Fitting a nanobody to the sheet of an ACT domain

A phenylalanine projects from a strand of the target, offering its flat ring to the nanobody side chains gathered around it. That target is an ACT domain-containing protein from Eubacteriales, and the sequence here may be just one domain of it.

Target: MYIDQISVFVENKTGRLAGIMEVLNKAGIDIRAMTIADTADFGILRMIVDDTDKAIEALKADGCTAAVTKVIAFTIPDVSGALYNVMGKIHDCGINVEYMYSVMGKVAGRADIVIRVEDVEKASKVLIDNGVTLIEKKDLCK

Starting nanobody: DVQLVESGGGLVQPGGSLRLSCAASESILDDDFMAWYRQGPGEQRELVAVIAGESNTNYADSVKGRFTISRDNAKNMVYLLMSNLRPEDTAVYYCNRLLGGPWGQGTQVTVSS

This is the structural model for those sequences.
């Protein structure tokens, strides 16, 4: 089980990120999760949105350089050591996590985590078999 | 282990063309974005071209209209077609993920009469 993520190349120029947010707003897109990975000269904006197809179409029509990537989302108890335990299970099963980010969940006492891995089918099965609760897009942060 | 091999550089006259190739591991090529960078003498490495998926591209202003990034997933290759080369394009060229990772040795491009 996996969800779609949008990744957008963002030059570090005044107003570029605000322009992307405006495009999504005009298209009526609800952003469920986001993070930015950046350098001095550019960044990658990573988002999970309610309507991936509509969002990617709007971004490309605005001239953005963007991709859609499969990612896995799961929830953990918001207690000390919970993420460490899940990451340990992932590591022990030989799964390489390329990147991850957390979002504040709407449910008190739980945190939502998004990860990128090479083989989402294998990783999803491993996580489920190890008692990790996976999240569908509709339930992420809402 | 070497995960990236750039090739295709050489000495060329101004106005000439070169095609750079990058053989990369499948795990590196599965990234959201692949890119070409270059580093001139005494300069920092700079982003030259970006490709998302198979056809969605972005270029530095200095090379726009002259360079074309492409990829061939069946061959695990990324390419940079450079045309109308200028002395200012002289650099070591590197391919990588957009946010970097292990760097290859690069391939030298020298544009000189």
């Amino acid at each position: 089980m996996y969800i779609d993520q949008i990744s957008v190349f963002v030059e570090n120029k005044t107003g570029r990120l605000a322009g992307i947010m405006e495009v999504l707003n005009k298209a009526g897109i609800d952003i469920r999760a986001m993070t930015i990975a950046d350098t001095a000269d550019f960044g990658i904006l990573r988002m999970i949105v309610d309507d991936t197809d509509k969002a990617i179409e709007a971004l490309k029509a605005d001239g953005c350089t963007a991709a859609v990537t499969k990612v896995i989302a799961f929830t953990i108890p918001d207690v000390s050591g919970a993420l460490y335990n899940v990451m340990g299970k992932i590591h022990d099963c030989g799964i390489n996590v390329e990147y991850m980010y957390s979002v504040m969940g709407k449910v008190a006492g739980r945190a939502d985590i998004v990860i990128r891995v090479e083989d989402v089918e294998k990783a999803s099965k491993v996580l489920i078999d190890n008692g990790v609760t996976l999240i569908e897009k509709k339930d992420l942060c809402k | 282990d070497v995960q990236l091999v750039e090739s295709g550089g050489g000495l060329v006259q101004p106005g000439g063309s070169l095609r750079l190739s990058c053989a990369a591991s499948e795990s590196i090529l599965d990234d959201d974005f692949m890119a070409w960078y270059r580093q001139g003498p005494g300069e920092q490495r700079e982003l030259v071209a970006v490709i998302a998926g198979e056809s969605n591209t972005n270029y530095a202003d200095s090379v726009k209209g002259r360079f074309t990034i492409s990829r061939d997933n069946a061959k695990n290759m990324v390419y940079l077609l450079m045309s109308n080369l200028r002395p200012e394009d002289t650099a070591v060229y590197y391919c990588n993920r957009l946010l970097g990772g292990p760097w290859g040795q690069g391939t030298q491009v020298t544009v000189s009469s």

Numbering runs sequentially along each chain, without an antibody scheme. The phenylalanine is target F9, which forms a hydrophobic patch with F42 and I44. The binder covers it with F33, L47, V50, L98 and L99, while its CDR2 loop meets target T65 and its CDR1 loop approaches target E98 and R116. All structures and binding effects here are computed, and none has been tested by experiment. Each step makes a substitution in the parent sequence, meaning the best design so far.

Problem: Binder D32, in CDR1, lies against target S7 and T69 and hydrogen-bonds to both. What does D32→L do?

Solution: Predicted binding is weaker, so D32 stays. Leucine finds no lasting contact, probably because a hydrocarbon side chain cannot accept hydrogen bonds from these hydroxyl groups.

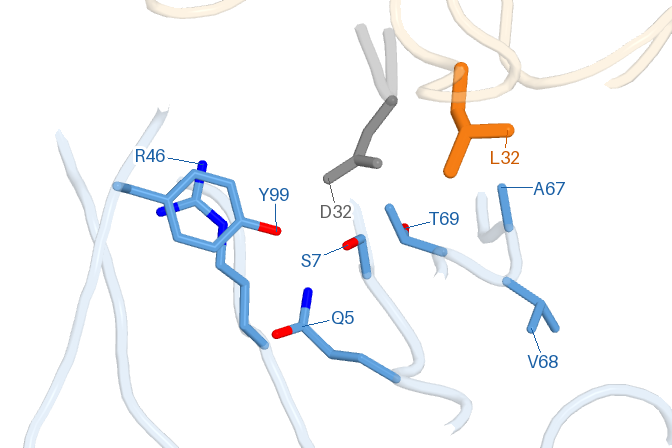
D32→L is shown with the old side chain in gray, the new one in orange, and target residues including S7 and T69 in blue. Only one of the repeated predictions is pictured each time, with dashes for its possible hydrogen bonds; the text counts only contacts that most of the models share.

Problem: Binder D30 hydrogen-bonds to target R116 through its backbone. What follows when D30→G removes the side chain?

Solution: Predicted binding is essentially unchanged, and the parent sequence is kept. Glycine only grazes R116, suggesting that neither the acid nor its backbone bond contributes much.

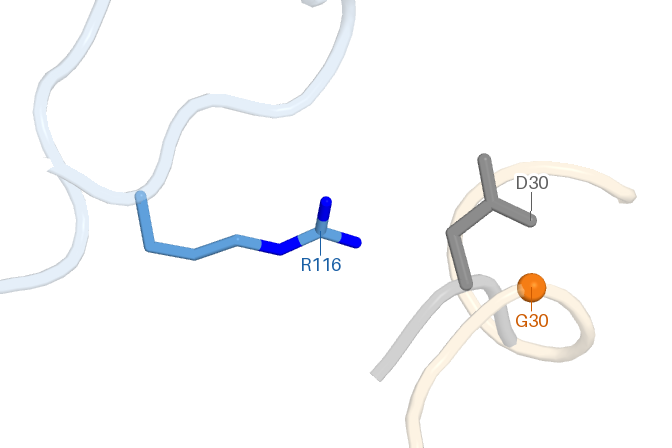
D30→G is shown beside target R116.

Problem: The ring of binder F33 rests on target S7, V8, F9, I44 and T65. How does F33→I fare?

Solution: It is predicted to be damaging, and F33 remains. Isoleucine keeps the other contacts but misses I44, and binder D30, D32 and N56 lose hydrogen bonds. A broad ring seems to span these strands better than a short, branched chain.

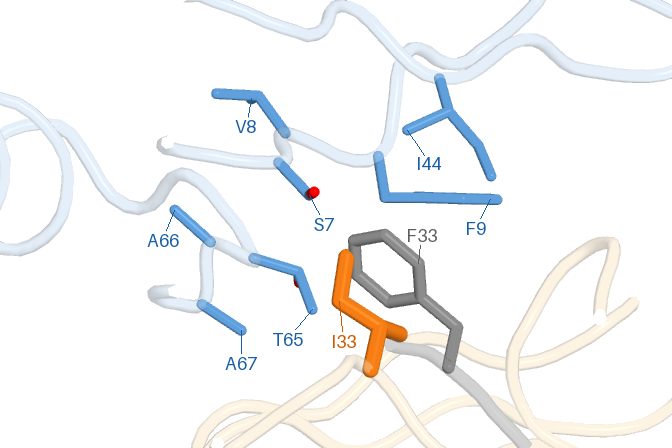
F33→I appears with target S7, V8, F9, I44 and T65.

Problem: Binder N56, in CDR2, touches target T65 and hydrogen-bonds to the backbone of target A66. What comes of N56→R?

Solution: Predicted binding is reduced, so N56 stays. Arginine lies against target K60 and T65 without the A66 bond. Its bulk, and perhaps its positive charge beside a lysine, may suit this spot poorly.

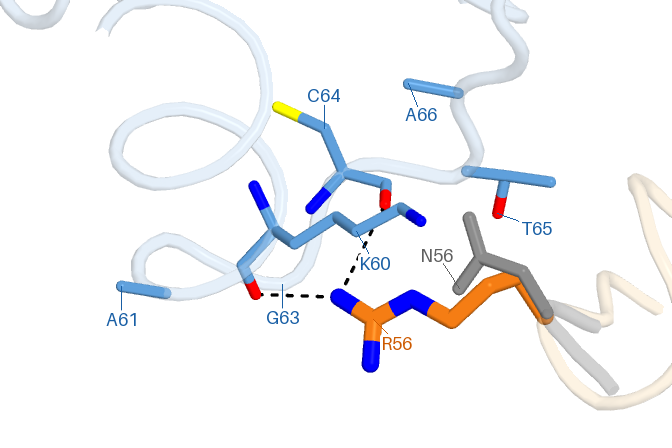
N56→R is drawn with target K60, T65 and A66.

Problem: Binder N58 sits against target F9 and T65. What happens with N58→H?

Solution: The substitution is predicted to be tolerated, though it is not carried forward. Histidine keeps F9 and trades T65 for packing and a hydrogen bond with target E11, apparently an even exchange.

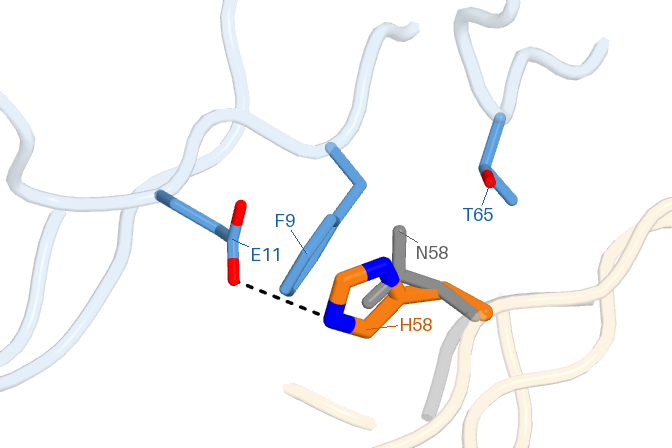
N58→H is shown with target F9, E11 and T65.

Problem: Binder V50, in CDR2, touches the ring of target F9. What if V50→Y supplies another ring?

Solution: Predicted binding is much weaker, and V50 is retained. Tyrosine reaches target F9 and T65, but binder N56 and T57 lose contacts with T65, and binder N58 leaves F9. The large ring probably crowds its neighbors off the target.

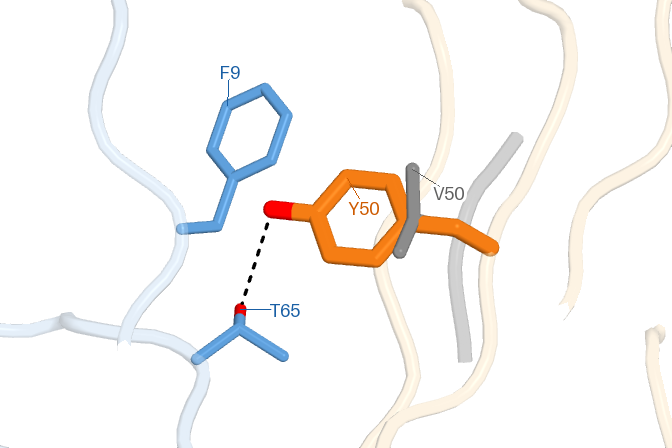
V50→Y appears beside target F9 and T65.

Problem: Binder D30 still has its backbone bond to target R116. How does D30→T compare?

Solution: Predicted binding is about the same, so the parent sequence stands. Threonine only brushes target R116 and E118, and binder D32 loses its bond to target S7. As with glycine, little seems to depend on this side chain.

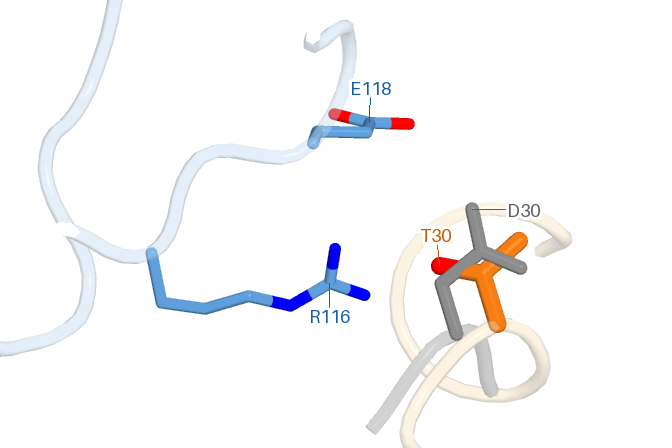
D30→T is drawn with target R116 and E118.

Problem: Binder L99, in CDR3, leans on target F42 and I44. What does the similarly sized but polar side chain of L99→N do?

Solution: It reduces predicted binding, and L99 stays. Asparagine keeps I44 but loses F42, while binder F33 shifts from target I44 toward A67. An amide is probably a poor cover for this oily surface.

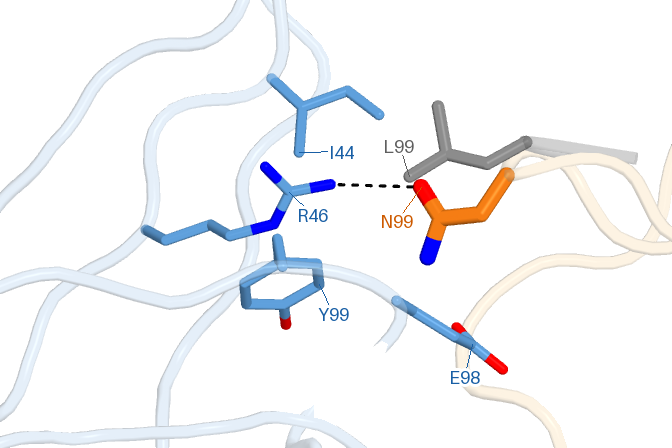
L99→N is shown near target I44 and R46, with the old binder laid onto the new pose.

Problem: Binder L29, in CDR1, has no persistent contact with the target. What is the effect of L29→R?

Solution: Predicted binding is stronger, and R29 enters the parent sequence. Arginine forms salt bridges with target E98 and E118, which likely outweigh repulsion from target R116 nearby. The loop's contacts also rearrange: binder D31 now bonds to target T69, while binder D30 and D32 give up their hydrogen bonds.

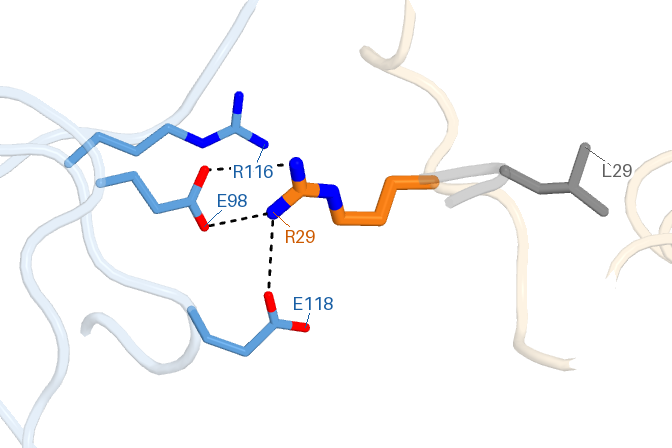
L29→R is shown with target E98, R116 and E118, the old binder laid onto the new pose.

Problem: Binder R29 pairs with target E98 and E118 but sits near positive target R116. What if R29→E reverses the charge?

Solution: The reversal is predicted to be damaging, so R29 remains. Glutamate finds no stable partner, and binder D31 loses its hold on target T69 and R116. This position appears to answer mainly to the target's acids.

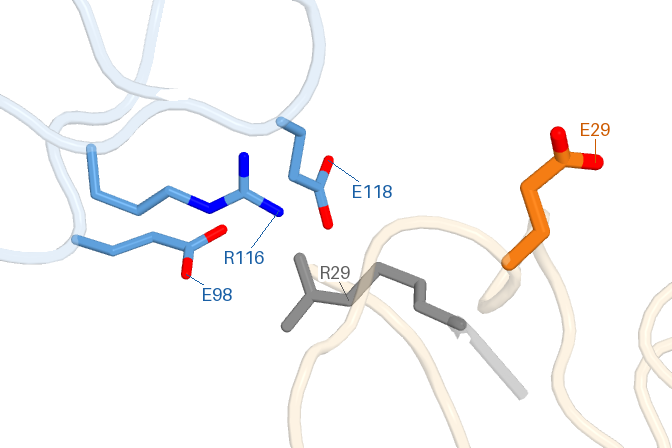
R29→E appears with target E98, R116 and E118.

Problem: Binder L98, in CDR3, nestles among target F9, F42 and I44. How does L98→Y turn out?

Solution: Predicted binding is greatly reduced, and L98 is kept. The complex cannot be modeled with confidence, so there are no new contacts to interpret. Tyrosine may simply be too large for the space.

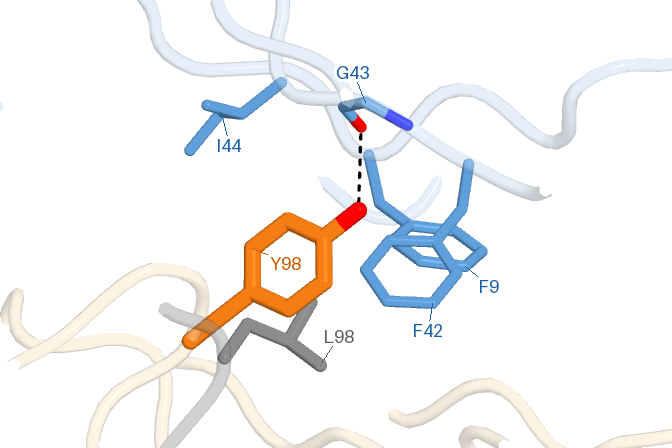
L98→Y is drawn with target F9, F42 and I44.

Problem: Binder N56 now touches target K60 and T65 and bonds to the backbone of target C64 and A66. What does lengthening it through N56→Q do?

Solution: Predicted binding is unchanged, as is the parent sequence. Glutamine keeps the packing without the backbone bonds, which suggests that those bonds are dispensable.

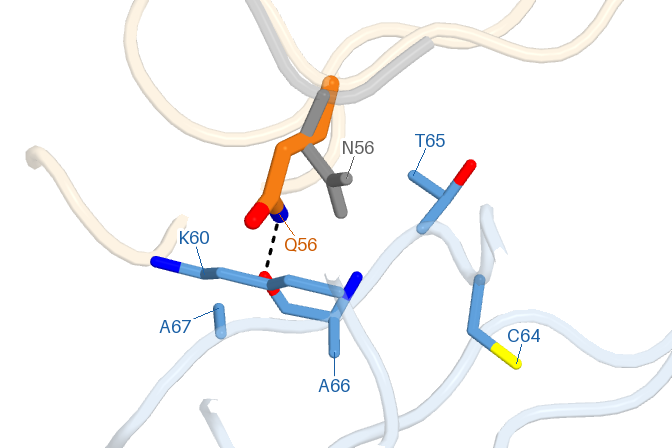
N56→Q is shown with target K60, C64, T65 and A66.

Problem: Binder R29 still bridges to target E98 and E118. What follows from the neutral amide of R29→N?

Solution: Predicted binding is weaker, and arginine stays. Asparagine merely skims target R116, and a new salt bridge from binder R97 to target E98 apparently cannot compensate. Together with leucine and glutamate, this points to a preference for a long, positive side chain.

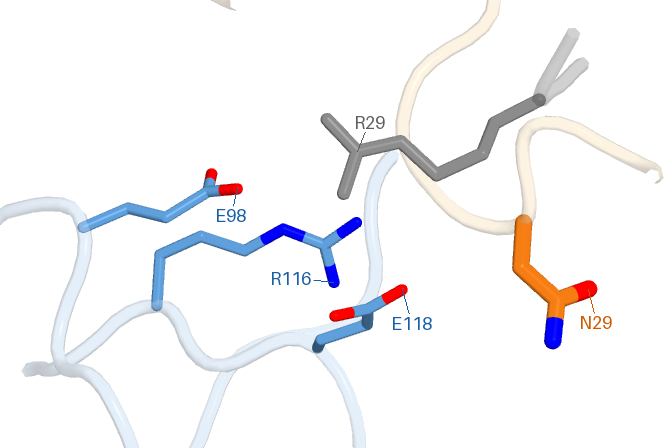
R29→N appears beside target E98, R116 and E118.

Problem: Binder N56 lies by target K60 and T65, bonded to the neighboring backbone. What about N56→Y?

Solution: Tyrosine is predicted to be damaging and is not adopted. It touches K60 and T65 just as glutamine does, so contacts alone do not explain the difference. Size may, since arginine also fares poorly here.

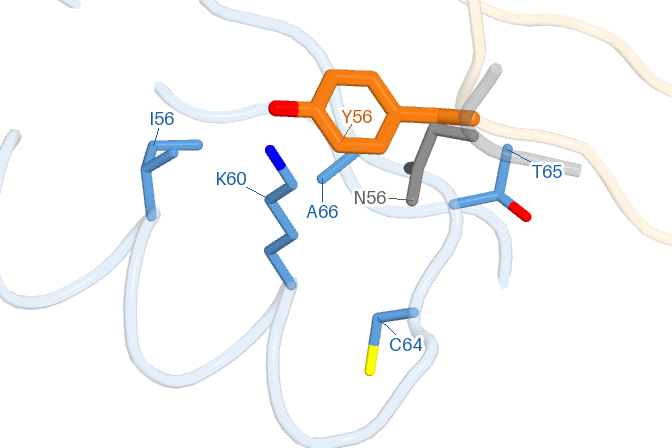
N56→Y is drawn with target K60, C64, T65 and A66.

Problem: Binder V50 rests on target F9. What does an extra carbon, through V50→I, change?

Solution: Predicted binding stays level, and the parent sequence keeps valine. Isoleucine adds contact with target T65, but binder F33 loses target V8 and F9, so gain and loss may cancel.

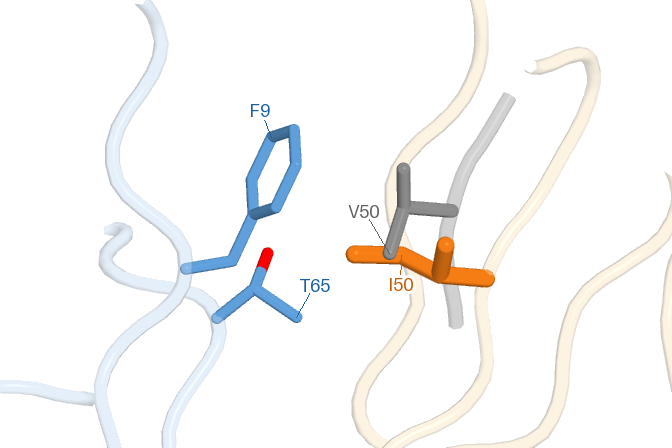
V50→I is shown with target F9 and T65.

Problem: Binder A52, in CDR2, lightly touches target T65, A66 and A67. How does A52→V fare?

Solution: Predicted binding is improved, and V52 joins R29 in the parent sequence. Valine settles against that same stretch of strand. Its added methyl groups probably fill spare room, outweighing the contacts lost between binder N56 and target K60 and between binder N58 and target E11.

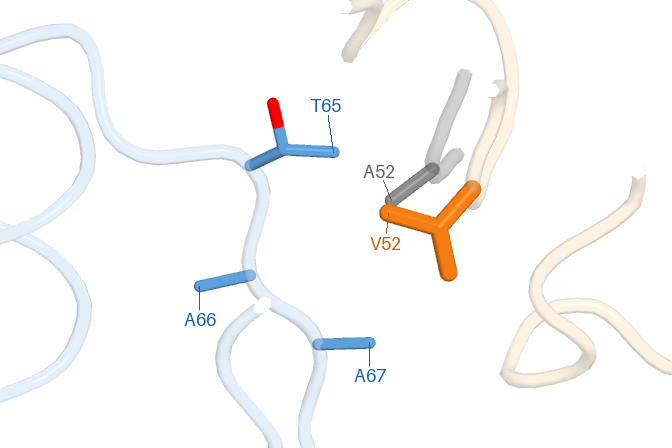
A52→V appears with target T65, A66 and A67.

Problem: Binder T57 hydrogen-bonds through its backbone to target T65. What results from T57→P?

Solution: It is predicted to be advantageous and is carried forward. Proline loses that bond and hardly meets T65, but binder S55 now packs against target K60 and T65 and takes over the bond to the A66 backbone from binder N56. Proline's restricted backbone may favor a CDR2 shape that fits better.

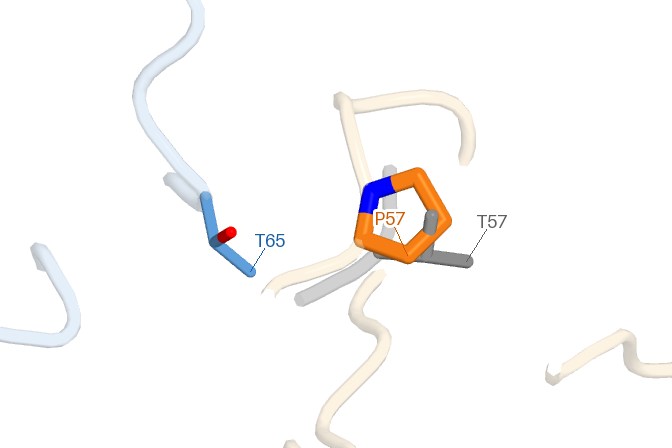
T57→P is drawn beside target T65.

Problem: Binder N56 now touches target G63, bonds to the backbone of target K60, and uses its own backbone to bond to target T65. What does N56→S do?

Solution: Predicted binding is about the same, so N56 stays. Serine loses the K60 bond but preserves the G63 and T65 contacts, which seem to need only a small residue.

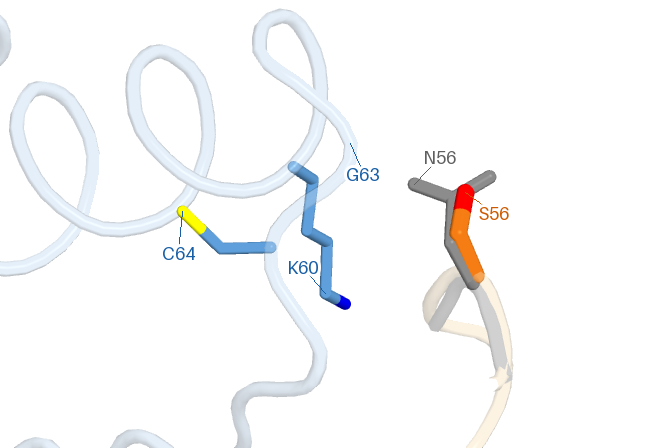
N56→S is shown with target K60, G63 and C64.

The best design overall combines L29→R, A52→V and T57→P. Its predicted binding is much stronger than that of the starting nanobody, and its interface is modeled with confidence.

Final nanobody: DVQLVESGGGLVQPGGSLRLSCAASESIRDDDFMAWYRQGPGEQRELVAVIVGESNPNYADSVKGRFTISRDNAKNMVYLLMSNLRPEDTAVYYCNRLLGGPWGQGTQVTVSS

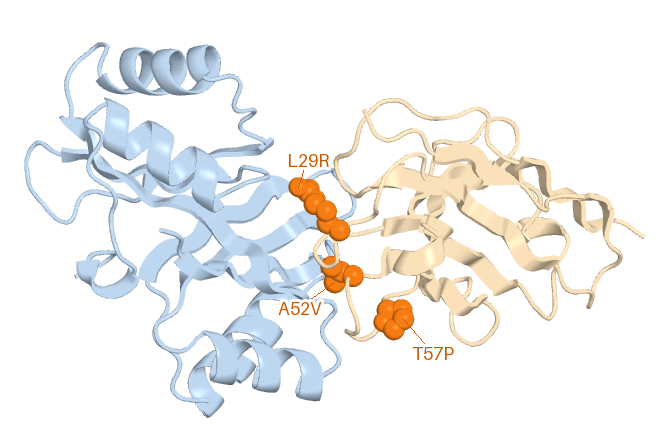
The final complex is shown with the target in pale blue, the binder in pale orange, and side chains that differ from the start as orange spheres.

What, then, does this target want? The predictions favor a closely fitted hydrophobic cover over target F9, F42 and I44: an aromatic ring at binder position 33, leucines at 98 and 99, and valine or isoleucine at 50, alongside the unvaried framework L47. They disfavor isoleucine at 33 and a polar amide at 99, and most of all tyrosine at 50 or 98.

In CDR1, they favor a long, positive side chain at binder position 29, facing target E98, and aspartate over leucine at 32. Binder D31 links to target T69 and R116, while binder position 30 is permissive. In CDR2, they favor a compact hydrophobic residue at 52 against target T65 to A67, proline at 57, and a modestly sized polar residue at 56, where bulky side chains are best avoided.